Side-chain swaps in a minibinder against a Campylobacter CZB domain-containing protein

The target was a CZB domain-containing protein from Campylobacter.

Target sequence: MRSLATQNKTMSDTHELSNTINYNFQKALSTIFISLIKLDHLLFKVKGYKAIFDENLGEKFADHHSCRLGKWYETGRGKELFSKYQNYAKLEPVHKDVHENIANAHKIMVKHGKTNGCLDKIYKQLNVAESASESVIDILNTLLNERIKELKVKFNKI

Starting binder sequence: MSKSEILAFLIVFFNVNIDIKVQEVDDSDLDDDEKKKEKKKLRKNHREPILKIFKFLDDEDNQ

Predicted starting complex, target first:
């Protein structure tokens, strides 16, 4: 049988290893969830730009509730893992702005075409959408960093 | 490769590139105020090229 001193050291080493494994796993999982949501956001923008460029009159744009980021935010992994952080609530209005300005730019193209007067309005909407998109990405990065800091404390990695 | 596909590629390229650069700022030794300032500068420089490229490609199609 192991001595009491040896058993205490073995248990301490096992606890430290468990903390390291758990920290790295939770960090990786959180990073993957944020990366997938950034990708979904980027693909929505690409869809918008391509529809306007190609003059696709029939293209449809989900509102910010029904897209994958919206579902992630309201009922999904975003709400589960990130809703405790103060910056979480800041995501919805800027995410809404991206969806609305992309859809509006497309609507102008559908109603009026890409004439010189309407083209400037389309570009103005796309510029607002890009500004809001920068905020979406910055908030997602902030949420990930807040969670990583919490995980470091939880698993004694400070 | 169509102009629409070139546009899609450039949007992906610029967004991925700027996100990498923003992460490098966050990992740097700069203080929080300087990090905010540097990220704002990066975001501004990224947005301008995307819209200029979109306008350029769109203008060429419309003559």
């Amino acid at each position: 049988m192991r001595s009491l001193a040896t058993q205490n050291k073995t248990m301490s080493d096992t606890h430290e290893l468990s903390n390291t494994i758990n920290y790295n796993f939770q960090k990786a999982l959180s990073t993957i969830f944020i990366s997938l949501i950034k990708l979904d956001h980027l693909l929505f923008k690409v869809k918008g730009y391509k529809a306007i460029f190609d003059e696709n009159l029939g293209e449809k744009f989900a509102d910010h509730h029904s897209c994958r980021l919206g579902k992630w935010y309201e009922t999904g992994r975003g709400k589960e893992l990130f809703s405790k952080y103060q910056n979480y609530a800041k995501l919805e209005p800027v995410h809404k702005d991206v969806h609305e300005n992309i859809a509006n730019a497309h609507k102008i193209m559908v109603k009026h075409g890409k004439t010189n007067g309407c083209l400037d309005k389309i570009y103005k909407q796309l510029n607002v959408a890009e500004s809001a998109s920068e905020s979406v990405i910055d908030i997602l990065n902030t949420l990930l960093n807040e969670r990583i800091k919490e995980l470091k404390v939880k698993f004694n990695k400070i | 490769m169509s102009k629409s596909e070139i546009l899609a590629f450039l949007i992906v390229f610029f967004n991925v590139n700027i996100d990498i650069k923003v992460q490098e700022v966050d990992d740097s030794d700069l203080d929080d105020d300087e990090k905010k300032k540097e990220k704002k500068k990066l975001r501004k420089n990224h947005r301008e090229p995307i819209l200029k490229i979109f306008k350029f490609l769109d203008d060429e199609d419309n003559q």

All structures and binding changes described here were computed predictions, not measurements.

1. With the starting binder as the template, K to A at position 55 and D to S at position 61 were predicted to be harmless. In the binder's second helix, A55 still lay against target Y123, and S61, like D61, only grazed target F53. Neither original side chain seemed essential, and the template was retained.

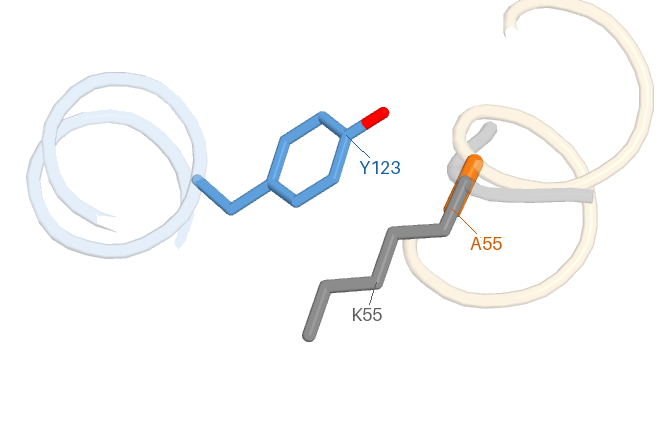
K to A at binder position 55 beside target Y123, with the old side chain gray, the new one orange and the target blue. Here and below, any dashes link polar atoms that lie close in one sampled model; a bond that most other predictions lack is treated as absent in the text.

2. Swapping A to V at position 8 and R to H at position 43 left the prediction about level. In the first helix, V8 reached target V46 as well as K50, while binder I11 lost its contact with V46. In the second, H43 replaced a salt bridge to target D138 with a hydrogen bond, which may have been an adequate substitute. Neither swap was kept.

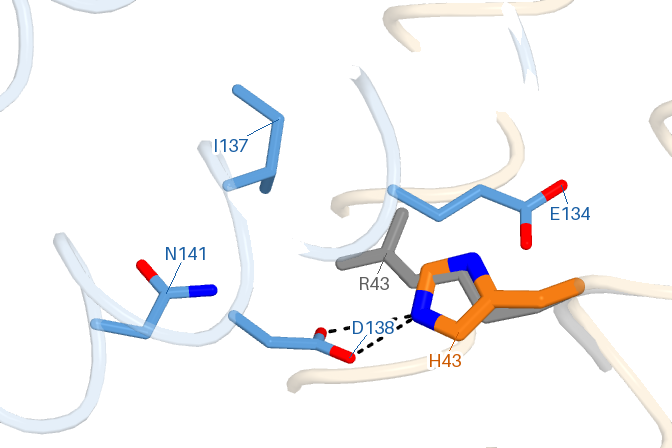
R to H at binder position 43, with target E134, I137, D138 and N141.

3. The variant with S to D at position 4 and F to E at position 54 came out far behind in the prediction and was dropped. It could not be placed reliably on the target. In the template, S4 hydrogen-bonded to target D54, and F54 nestled among target Y49, I52, F53, Y123 and L126. Charge repulsion at the first site or a buried carboxylate at the second could have been responsible.

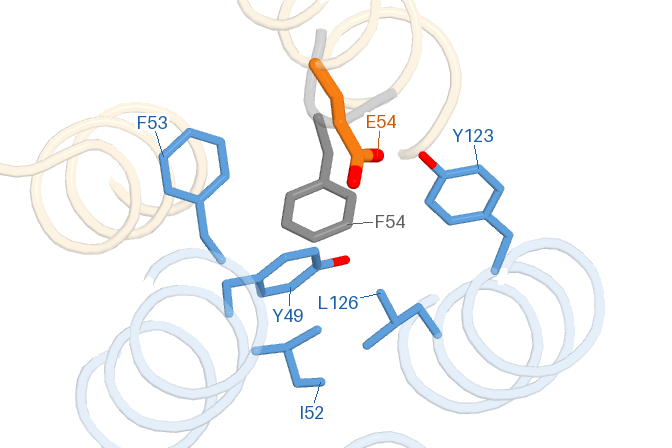
F to E at binder position 54, laid onto the template's pose, with target Y49, I52, F53, Y123 and L126.

4. Together, S to A at position 4 and D to K at position 26 were predicted to be very harmful, and both were discarded. No dependable binding geometry emerged. Alanine could not make the serine's hydrogen bond to target D54, whereas binder D26 had only brushed target N145. This cast suspicion on position 4, although the charge reversal could not be excluded.

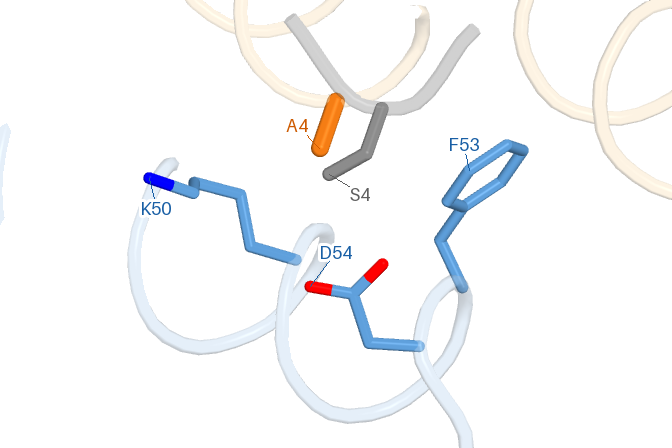
S to A at binder position 4, with target K50, F53 and D54.

5. A single swap, L to I at position 51, was predicted to be harmless. Binder I51 kept the leucine's contacts with target Y49 and L126 and gave up N127, suggesting that either aliphatic shape suited this hydrophobic patch. The template kept L51.

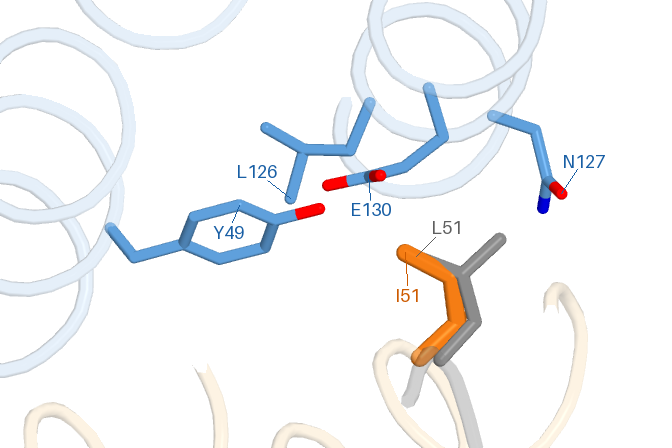
L to I at binder position 51, with target Y49, L126, N127 and E130.

6. On its own, R to E at position 43 put the variant far behind in the prediction, with its placement uncertain. Binder R43 had rested on target E134 and I137 and formed a salt bridge with D138. Glutamate probably turned attraction to this acidic surface into repulsion, and R43 stayed.

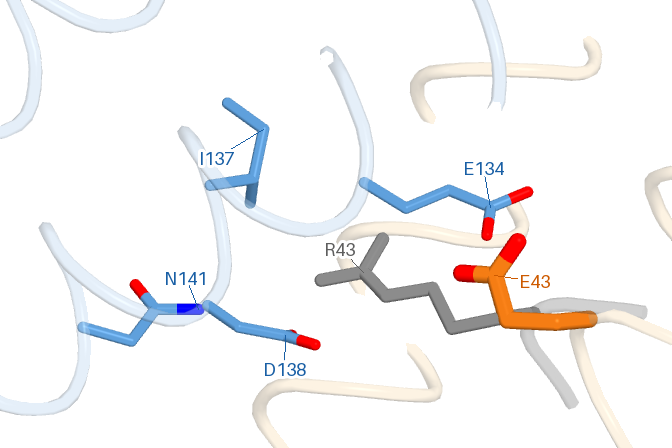
R to E at binder position 43, laid onto the template's pose, with target E134, I137, D138 and N141.

7. Combining L to F at position 7, D to E at position 19 and D to L at position 61 was predicted to be very harmful. In the template, L7 lay against target Y49 and F53, D19 bonded to target K38 and N141, and D61 made little contact. Larger side chains at 7 or 19 may have fitted poorly, but without a trustworthy structure the cause remained open. None was adopted.

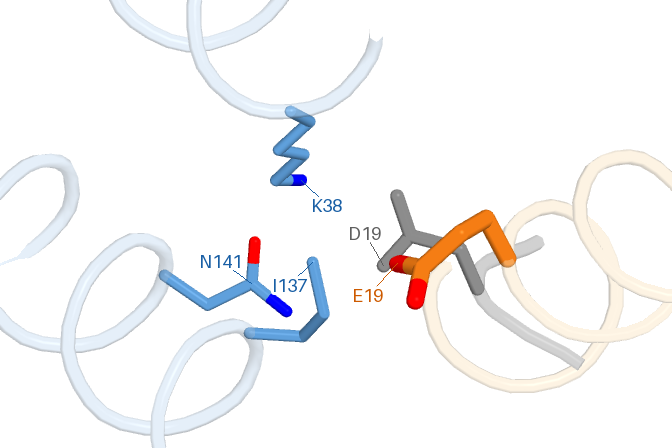
D to E at binder position 19, with target K38, I137 and N141.

8. A variant carrying A to V at position 8, R to I at position 47 and L to V at position 57 came out behind in the prediction and was set aside. Its position on the target was unresolved. Isoleucine could not reproduce binder R47's hydrogen bond to target S131 or salt bridge to E134, and V57 may have covered target F53 less well than leucine. Both seemed likelier causes than V8, which variant 2 had tolerated.

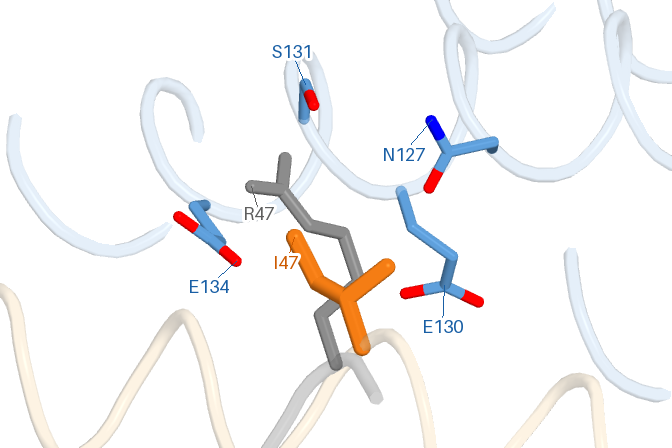
R to I at binder position 47, with target N127, E130, S131 and E134.

9. The lone swap of D to K at position 61 was predicted to be helpful. Near the binder's C-terminus, D61 had scarcely reached target F53. K61 leaned on that residue, hydrogen-bonded to its backbone and formed a salt bridge with target E55. The longer, positive side chain apparently gained more than it lost by approaching target K114, and this variant became the template.

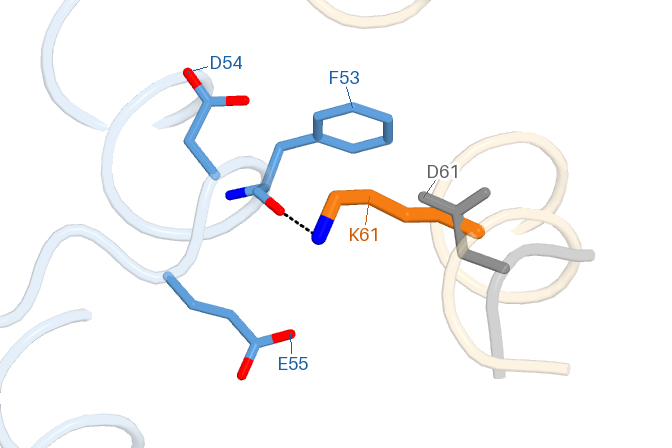
D to K at binder position 61, with target F53, D54 and E55.

10. With V to D at position 12 and D to N at position 58, the design fell behind in the prediction. Binder D12 largely lost the valine's hydrophobic contact with target L42. N58 touched target F53, but exchanged the salt bridge to K114 for a hydrogen bond and no longer bonded to Y123. Binder K61 also lost its bridge to target E55. Any of these losses might have mattered, and the template stood.

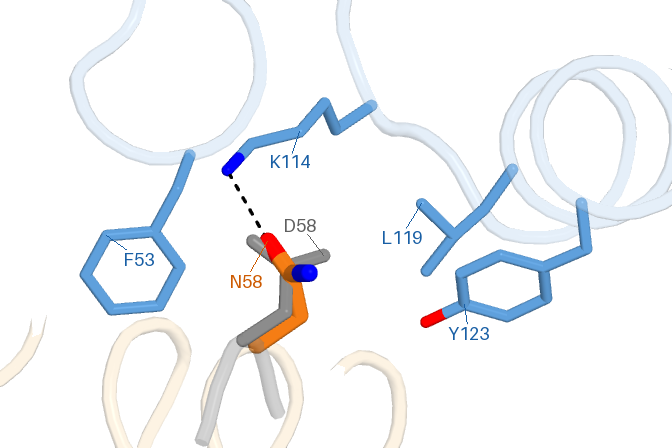
D to N at binder position 58, with target F53, K114, L119 and Y123.

11. Swapping S to A at position 4, A to F at position 8 and K to W at position 55 was predicted to be very harmful. The variant gave no credible complex and was dropped. As in variant 4, alanine removed the hydroxyl that bonded to target D54. The new rings might also have crowded target K50 and Y123, where binder A8 and K55 had rested.

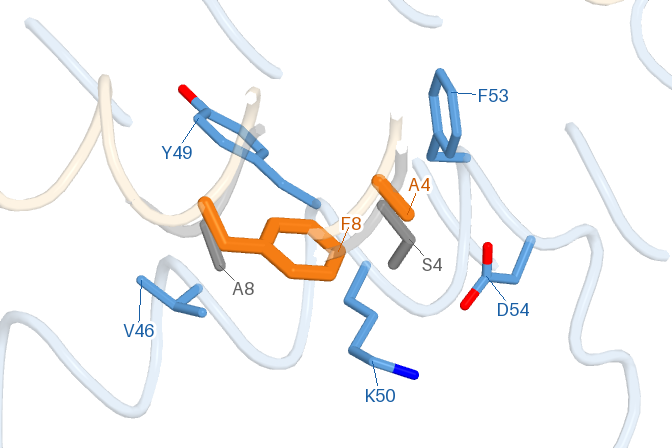
S to A at binder position 4 and A to F at position 8, with target V46, Y49, K50, F53 and D54.

12. The combination of L to M at position 7, A to W at position 8 and R to Y at position 43 came out behind in the prediction. Binder M7 added a contact with target K50, while W8 shifted from K50 to target V46. Y43 still touched target E134 but lost I137 and the salt bridge to D138, a plausible though unisolated cause. The template was unchanged.

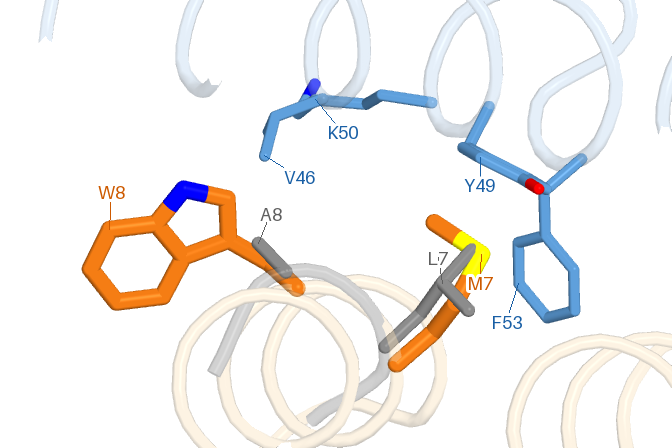
L to M at binder position 7 and A to W at position 8, with target V46, Y49, K50 and F53.

13. Pairing V to I at position 22 with D to Y at position 58 brought the variant out ahead in the prediction. Binder Y58 gave up the aspartate's bonds to target K114 and Y123 but spread across F53, E55, T115 and N116, hydrogen-bonding to E55 and the N116 backbone. Binder K61 lost its salt bridge to target E55. Because I22, like V22, hardly met the target, the tyrosine's reach into the target loops was the likelier source of the gain. Both swaps entered the template.

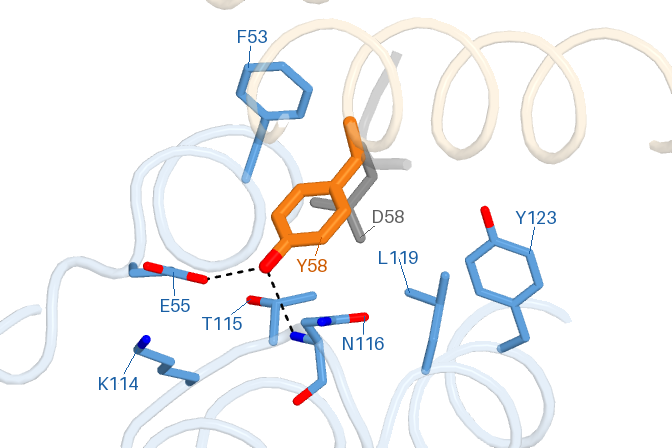
D to Y at binder position 58, with target F53, E55, K114, T115, N116 and Y123.

14. Swaps of L to M at position 51 and F to Y at position 54 were jointly predicted to be very harmful and were not kept. Binder M51 retained target Y49 and L126, as the tolerated I51 had. Y54 hydrogen-bonded to the backbone of target F53 but lost contact with I52, and binder Y58 lost its hydrogen bond to target E55. The added hydroxyl may have suited this hydrophobic site poorly, although such modest shifts did not fully explain so large a drop.

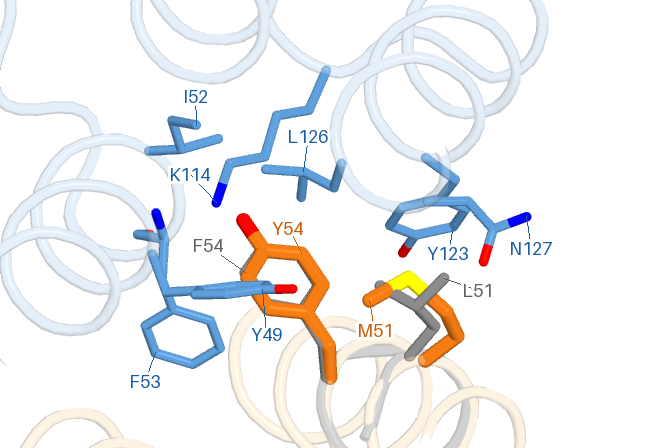
F to Y at binder position 54 and L to M at position 51, with target Y49, I52, F53, Y123 and L126.

15. The variant with R to L at position 43 and L to Y at position 57 trailed the template in the prediction and was discarded. Binder Y57 met target F53 as leucine had. L43 touched target I137 and D138 without a salt bridge, and binder N15 lost its hydrogen bond to target K45. The result was again consistent with target D138 favoring a polar bond from position 43.

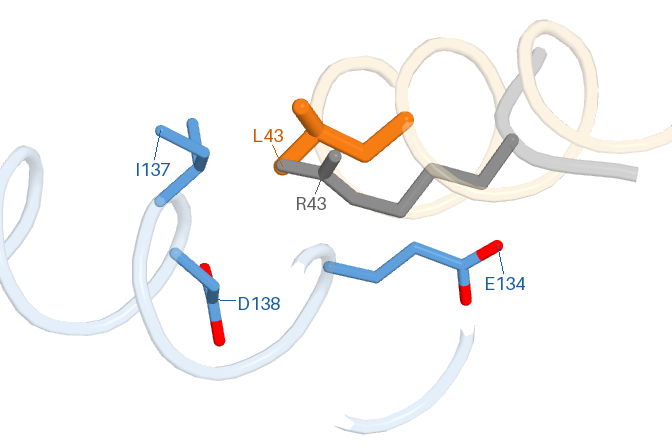
R to L at binder position 43, with target E134, I137 and D138.

16. Together, K to Y at position 3 and H to K at position 46 were predicted to be helpful, and both joined the template. Binder Y3 lay on target F53, as K3 had. Whereas H46 had only skimmed target E130, K46 formed salt bridges with both E130 and E134. These plausibly outweighed its proximity to target K45, the loss of binder D19's bridge to target K38, and binder L51's shift from target Y49 and L126 to Y123.

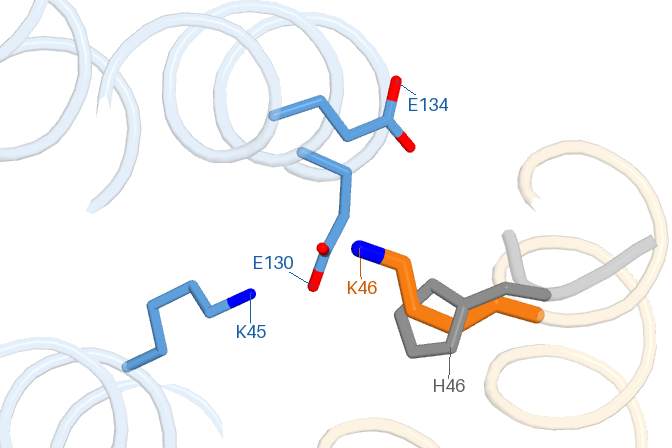
H to K at binder position 46, with target K45, E130 and E134.

17. A variant combining V to I at position 12, N to D at position 15 and I to L at position 18 came out ahead in the prediction. Along the binder's first helix, I12 contacted target V46 instead of L42, and L18 reached target E134 where I18 had lacked a steady partner. D15 turned a hydrogen bond to target K45 into a salt bridge, despite lying near target E130, and binder D19 regained its bridge to target K38. No single swap could be credited, and all three were kept.

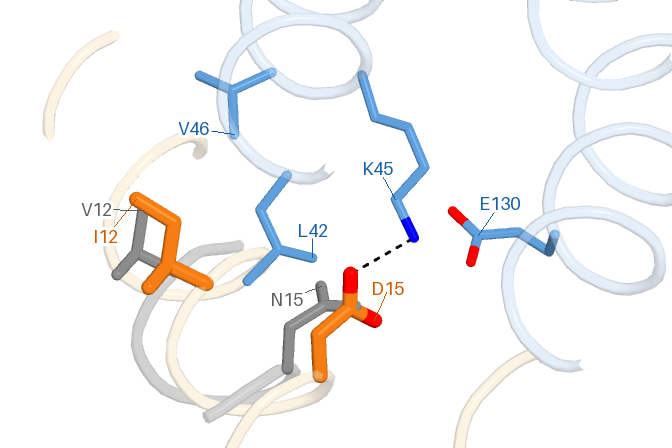
N to D at binder position 15 and V to I at position 12, with target L42, K45, V46 and E130.

Variant 17 was the best design overall, far ahead of the starting binder in the prediction and with a confidently modelled interface. It carried the new residues Y3, I12, D15, L18, I22, K46, Y58 and K61.

Final binder sequence: MSYSEILAFLIIFFDVNLDIKIQEVDDSDLDDDEKKKEKKKLRKNKREPILKIFKFLYDEKNQ

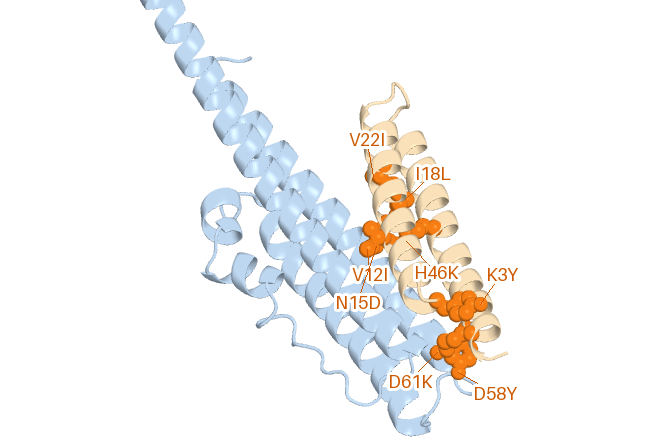
The whole final complex, with the target pale blue, the binder pale orange and side chains that differ from the start as orange spheres.

The predictions favored a binder that covered the target's hydrophobic surface around V46, Y49, F53, Y123 and L126 with nonpolar side chains at positions 7, 11, 12, 50, 51 and 57 and phenylalanine at 54. Around this core they favored complementary charges: acidic residues at binder positions 15 and 19 facing target K45 and K38, and basic ones at 43, 46 and 47 facing target E130, E134 and D138, with histidine tolerated at 43. Near the target loops, the preferred designs had tyrosine at binder position 58 and lysine at 61, both long enough to bond to the target backbone.

The clearest thing to avoid was a negative charge at binder position 43. On the less certain evidence of combined swaps, the predictions also disfavored replacing binder S4 or R47, placing a large ring at 8 or an acid at 12, using leucine or tyrosine at 43, and adding polarity at 54.